Side-chain swaps in a minibinder against a HIT family protein

The target is a HIT family protein with this sequence: MGRRCNVADSTDCVFCRIVRGEAPALVVAETRLSLALLDLQPLAAGHCLVISRRHEAWWHDLTAEETTDLFGLARRVARRIKRAYRPDFVATYARGRRIPHVHLFLVPSFAGDPVDRHFNALEGWQEGAGTLAALAEPARRAEVAARLAAIDDD

The starting binder, 70 residues long, is: GEGPVRVRAYARRDGGRTIHIVEIRYVRQPTPPLYMRLRSERLARRAARRLAAARSLEEVDRIIASALQQ

Here is the predicted structure of the unmutated complex.
């Protein structure tokens, strides 16, 4: 079994530095496998991140236990955000192109706030994009579904 | 005292590293603590002393912001 190379590359990762105590952070909750902290550049009051403690780029490459723990902590924090700030909902997503260390965004959303407007603009573009309309064709959707169904989930 | 927060500074070992923590409890709120991680024992003790002496939530916020930039 090969060594997990992402562990060896954690020296420059800001989230690893936070986990190791080498960078400051405001931690609102933690578990053995995950850490919830305030975003360093928040998009809204209450914007938190939930990160894996282990250096792994993508959440779907975490172990099943790590994944369950990560999303469980995210749910607990999102409920606290709802009660503290009463947003319409907590937008939750994972990205990571810039920082490949698992971090879930928890962003409070209010109708008409700047973040909400950006998501609405994306949806408007999505609805009007001719290239994307081809993806909605029934035959194309059937082909995509069949292709996914041919892949085992192990 | 009678300030807006109660604080405790301590260290915890984690994976061969020492994590320096200032635990902040807001007196008028039955909520879990806020945990501020700082890079050294000196910084944590300084922040804790300042927070313990704080007289308003605005002052608490200012002290936290200052500590996070050090």
């Amino acid at each position: 079994m090969g060594r997990r190379c992402n562990v060896a590359d954690s020296t420059d990762c800001v989230f690893c530095r936070i986990v190791r105590g080498e960078a400051p952070a405001l931690v609102v909750a933690e578990t053995r496998l995950s850490l919830a902290l305030l975003d360093l550049q928040p998009l809204a009051a209450g914007h938190c991140l939930v990160i894996s403690r282990r250096h792994e780029a993508w959440w779907h490459d975490l172990t099943a236990e790590e994944t369950t723990d990560l999303f469980g902590l995210a749910r607990r924090v999102a409920r606290r955000i709802k009660r503290a700030y009463r947003p319409d909902f907590v937008a939750t997503y994972a990205r990571g192109r810039r920082i490949p260390h698992v971090h879930l965004f928890l962003v409070p959303s209010f109708a008409g706030d700047p973040v909400d407007r950006h998501f609405n603009a994306l949806e408007g573009w999505q609805e009007g994009a001719g290239t994307l309309a081809a993806l909605a064709e029934p035959a194309r959707r059937a082909e995509v579904a069949a292709r996914l169904a041919a892949i085992d989930d192990d | 005292g009678e300030g807006p927060v109660r604080v405790r500074a301590y260290a915890r070992r984690d994976g061969g590293r020492t994590i320096h923590i200032v635990e902040i409890r807001y007196v008028r709120q039955p909520t879990p603590p806020l945990y501020m991680r700082l890079r050294s024992e000196r910084l944590a003790r300084r922040a804790a002393r300042r927070l313990a002496a704080a007289r308003s939530l605005e002052e608490v916020d200012r002290i936290i912001a200052s500590a996070l930039q050090q």

The site centers on a target strand, A25 to V28, and the helix and loop before it, I18 to P24. The target's E30, L35, L40, R53 and R80 lie nearby. The binder's third strand pairs with the target strand through backbone hydrogen bonds, and its second helix rests on target L26. Every structure here, like every gain, loss or lack of change, is a computed estimate rather than a measurement.

The first design swaps I to W at position 19, Y to V at 35 and R to K at 37. Binder I19 touches target R20, and Y35 pairs with the backbone of target V27. Binder R37 hydrogen-bonds to the target backbone at I18, V19 and A25, lies against V27 and L35, and forms a salt bridge with E30, close to R53. Is the new binder predicted to be weaker or stronger? Much weaker. No reliable bound pose emerges, so the loss cannot be traced to any contact or single swap. The starting binder remains the working design.

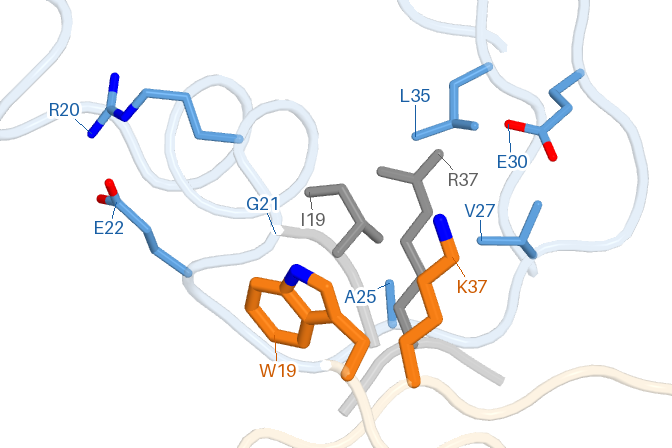
R to K at 37 and I to W at 19, with old side chains gray, new ones orange, and target residues including R20, V27 and E30 blue. These views use one predicted model apiece and draw its polar contacts as dashes; the text goes by what most predictions agree on, which may be fewer bonds.

Binder R39, in a loop, rests on target E22 and P24. How is predicted binding affected by swapping R to T at position 39? It isn't, really. Threonine touches target E22 and A23, and binder L68 picks up target P24. A long, charged side chain seems unnecessary here, but the swap is not kept.

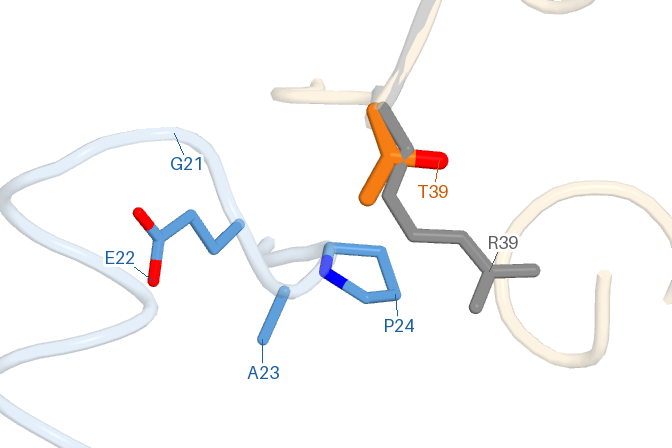
R to T at 39, beside target G21 to P24.

Binder R37 lies across target V27 and L35, with its charge near both E30 and R53. Does the design with R to W at position 37 hold the target more tightly? Seemingly yes: predicted binding improves, and this becomes the working design. Tryptophan keeps the backbone bond to target A25 and covers V19, V27 and L35, while binder L68 gains target P24. A broad ring on this hydrophobic patch, with no positive charge beside target R53, probably outweighs the lost salt bridge and hydrogen bonds.

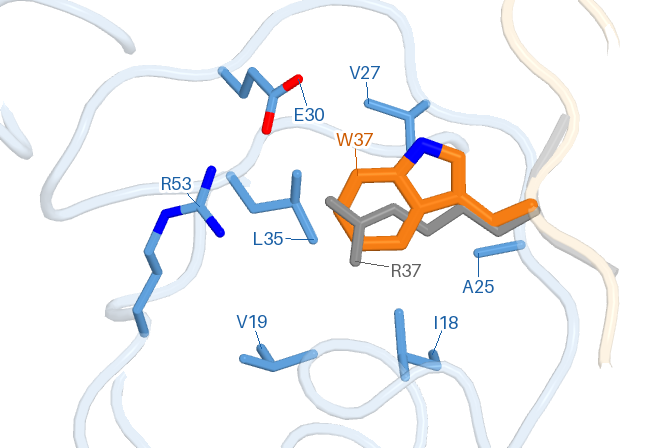
R to W at 37, among target residues including V19, V27, E30, L35 and R53.

Binder R12, on the first strand, forms a salt bridge with target E30 and also sits near R53. Weaker or stronger: the binder with R to D at position 12? Far weaker, by prediction, and the swap is dropped. The binder can no longer be placed with confidence. Losing the salt bridge is the likely cause, and aspartate may also repel target E30.

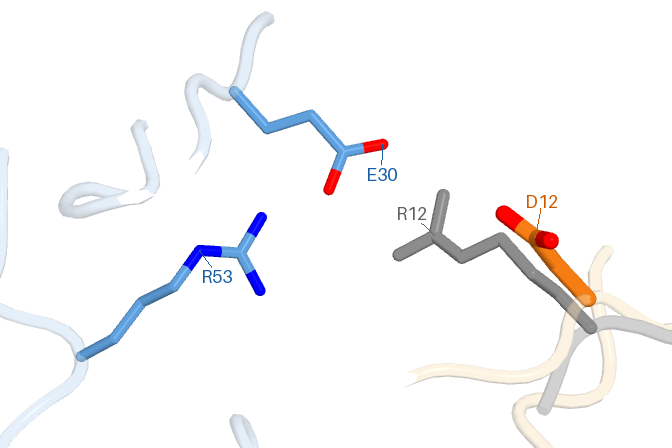
R to D at 12, with target E30 and R53.

In the working design, R39 touches target E22, A23 and P24, and L68 touches target P24, A25 and L26. How is binding affected by R to T at position 39 together with L to M at 68? Positively, in the prediction, and both swaps carry forward. T39 touches target E22 and A23, while M68 keeps leucine's partners. Since T39 alone made little difference on the starting binder, flexible methionine may be fitting the surface better, though it is never tested alone.

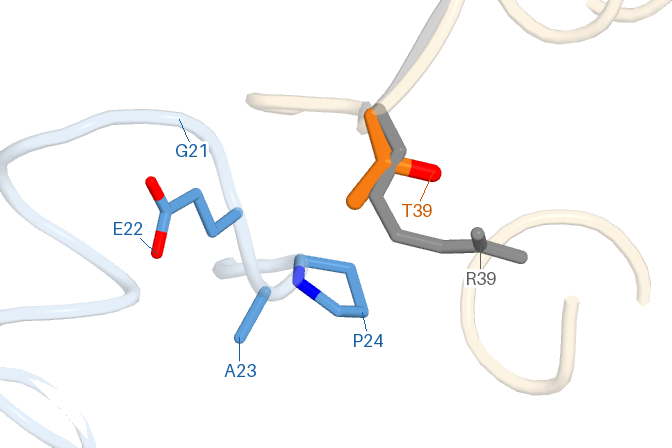
R to T at 39, next to target G21, E22, A23 and P24.

Binder A65, in the second helix, has no lasting contact with the target. Does the design with A to M at position 65 hold on more tightly? It is predicted to, and M65 joins the working design. Methionine makes no steady contact either, but binder L34 now reaches target L38, and binder M68 reaches target L40. The benefit may be indirect, through a shift in the binder's own packing.

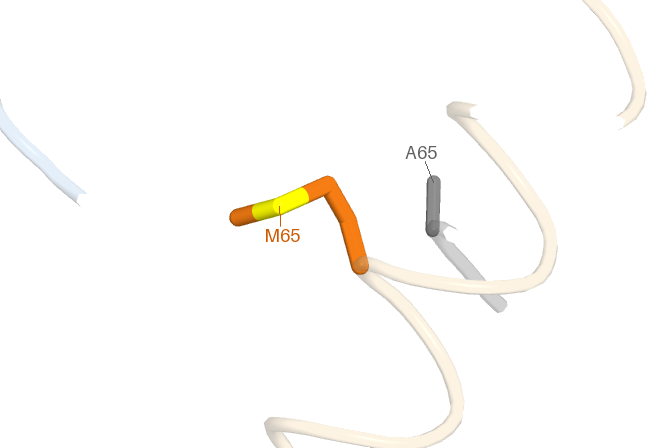
A to M at 65, with no target residue close enough to draw.

Binder I19 grazes target V19 and G21, while binder L34 sits against target L26 and L38. Is the binder weaker or stronger with I to N at position 19 and L to Y at 34? Much weaker, as computed, so neither stays. N19 just brushes target G21, and Y34 lies on target L26 and V28. Binder R17 gains a hydrogen bond to the backbone of target R20, and W37 meets target E30. These contacts do not explain the loss. A polar residue at 19 or a bulky ring at 34 may fit poorly.

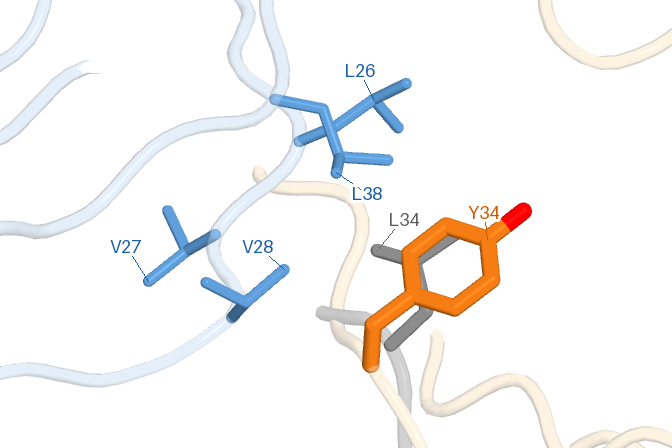
L to Y at 34, with target L26, V27, V28 and L38.

Binder V7, on the first strand, makes no regular contact with the target. How is binding affected by V to P at position 7? Hardly at all, in the prediction, and the working design keeps valine. Proline also stays off the target. It often disrupts strands, but this position seems to tolerate it.

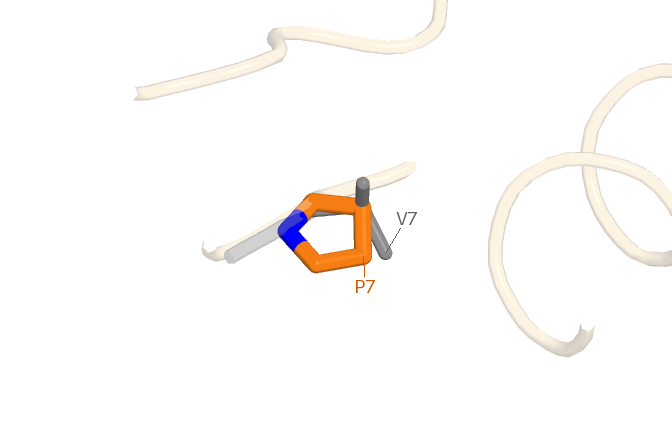
V to P at 7, with no target residue near enough to show.

Binder R17 leans on target R20, and L34 on target L26 and L38. Does the design with R to D at position 17 and L to F at 34 grip more tightly? Seemingly not; its predicted grip loosens sharply, and it is set aside. D17 still meets target R20, but F34 only skims target L26 and V27. Poorer packing at 34 is a plausible cause, though aspartate may contribute.

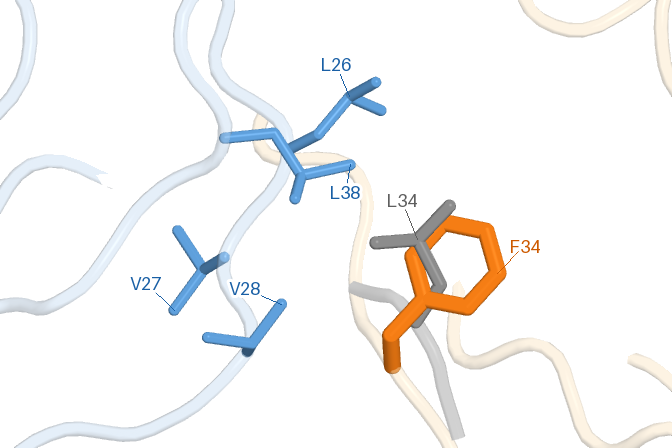
L to F at 34, beside target L26, V27, V28 and L38.

Binder R17 touches target R20, while the binder's loop residues P30 and T31 have no steady target partner. Weaker or stronger: the binder with R to V at position 17, P to D at 30 and T to G at 31? Stronger, by prediction, and all three enter the working design. V17 still touches target R20, and the new loop residues stay clear. Binder W37 gains target I18, while L34 loses target L38. Valine suits a strand and removes a positive charge near target R20, and the loop may relax, but the credit cannot be divided.

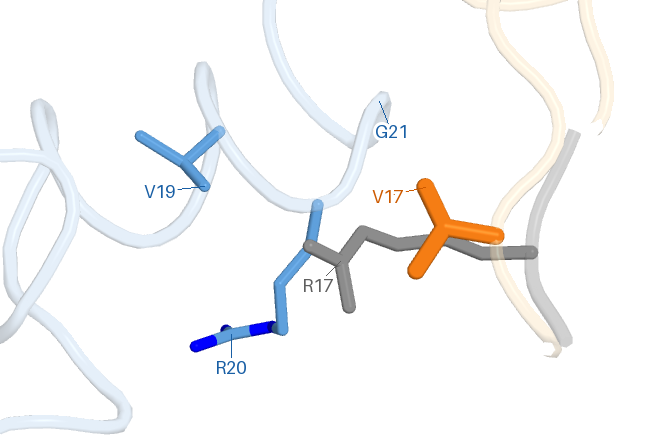
R to V at 17, near target V19, R20 and G21.

Binder R12 pairs with target E30, and L34 rests on target L26. How is predicted binding affected by R to M at position 12 and L to I at 34? Very negatively, so both are discarded. M12 has no steady contact, and I34 only brushes target L26 and V27. The missing salt bridge and the looser packing could each be responsible.

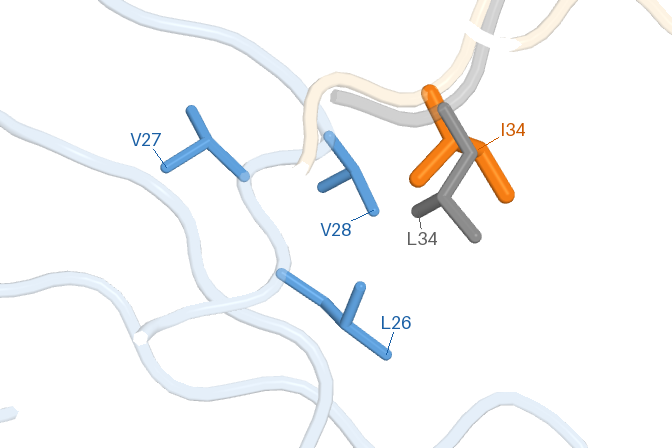
L to I at 34, with target L26, V27 and V28.

Binder P32 touches target R80, L34 touches target L26, and M68 spans target P24, A25, L26 and L40. Does the binder hold more tightly with P to S at position 32, L to V at 34 and M to D at 68? Seemingly not; its modelled hold is far looser, and the working design stands. S32 scarcely reaches target R80, V34 keeps target L26, and D68 retains only target P24. A short, charged side chain probably suits that hydrophobic surface badly, although the other swaps may share the blame.

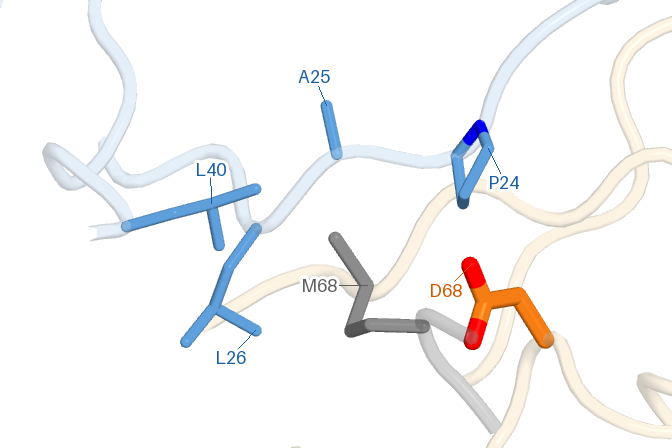
M to D at 68, with target P24, A25, L26 and L40.

Binder R12 bridges to target E30, and W37 covers target I18, V27 and L35. Is the binder weaker or stronger with R to N at position 12 and W to K at 37? It is predicted to be much weaker, and neither swap is kept. N12 loses steady contact, and binder P32 leaves target R80. K37 keeps the backbone bond to target A25, touches V27 and forms its own salt bridge with E30, near R53. That bridge apparently cannot make up for losing both the arginine and the ring.

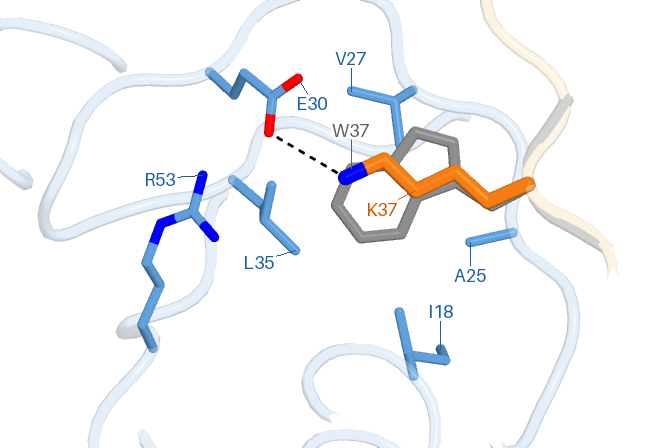
W to K at 37, among target I18, A25, V27, E30, L35 and R53.

Binder W37 lies on target I18, V27 and L35, and M68 on target P24 to L26 and L40. How is binding affected by W to V at position 37 and M to A at 68? Negatively, by a large predicted margin, and the design is dropped. It yields no trustworthy pose. The smaller side chains presumably leave too much hydrophobic surface uncovered.

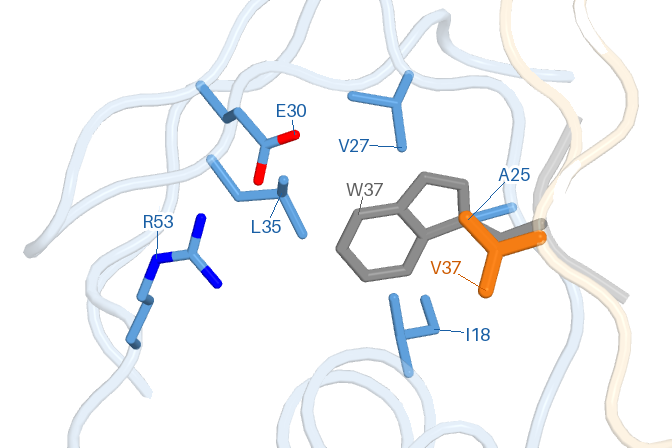
W to V at 37, laid onto the earlier design's pose, with target residues including I18, V27 and L35.

The binder's own L38, on the third strand, makes only glancing contact with target G21 and P24. Does the design with L to F at position 38 hold on more tightly? Seemingly not; its computed grip loosens greatly, so leucine stays. F38 has no steady target contact, and binder W37 loses target I18. The larger ring may disturb how its neighbor sits.

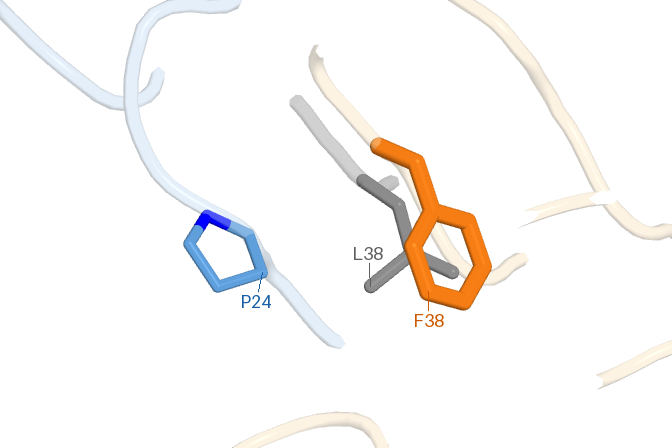
L to F at 38, near target P24.

Binder I19 lightly brushes target I18 to G21, and binder L38 skims target G21 and P24. Weaker or stronger: the binder with I to L at position 19 and L to Y at 38? Far weaker, in the prediction, leaving the working design unchanged. There is no dependable pose to inspect. A ring at 38 may again be the trouble, but the swap at 19 cannot be excluded.

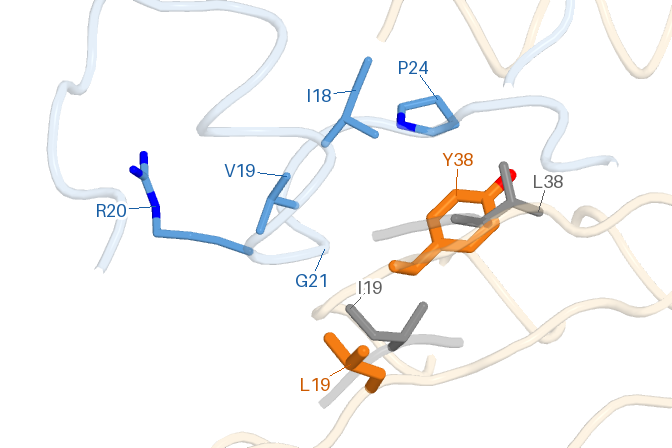
I to L at 19 and L to Y at 38, with target I18 to G21 and P24.

The best design overall carries R to V at 17, P to D at 30, T to G at 31, R to W at 37, R to T at 39, A to M at 65 and L to M at 68. It is predicted to bind far better than the starting binder, with a confidently modelled interface. Its sequence is: GEGPVRVRAYARRDGGVTIHIVEIRYVRQDGPPLYMWLTSERLARRAARRLAAARSLEEVDRIIMSAMQQ

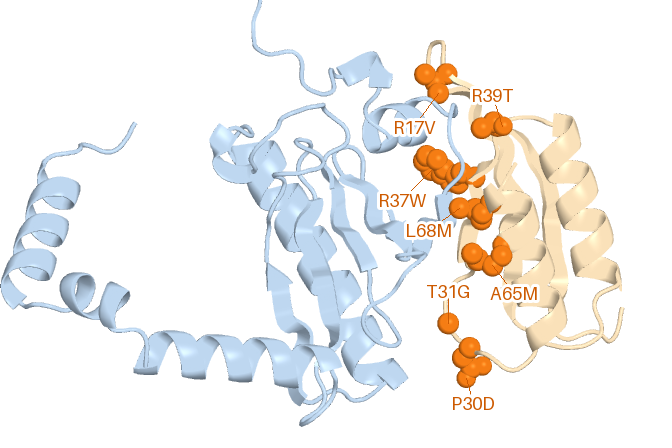
The whole final complex, with the target pale blue, the binder pale orange and side chains that differ from the start as orange spheres.

The predictions favor a binder strand that pairs with target V27 and A25 through the backbone at positions 35 and 37, with hydrophobic packing on both sides. On one side, tryptophan at 37 covers target I18, V27 and L35. On the other, binder L34, M36, I64 and M68 gather around target L26, and methionine at 65 seems to help indirectly. Arginine is favored at 12 for its salt bridge to target E30. At the edges, binder V17, P32 and T39 meet target R20, R80 and E22 without needing a charge.

The predictions argue against an acid at binder position 12 and an aromatic ring at 38. They also disfavor designs that replace I19 or L34, put lysine or valine at 37, or put a small or acidic residue at 68, though those warnings all come from swaps made in combination.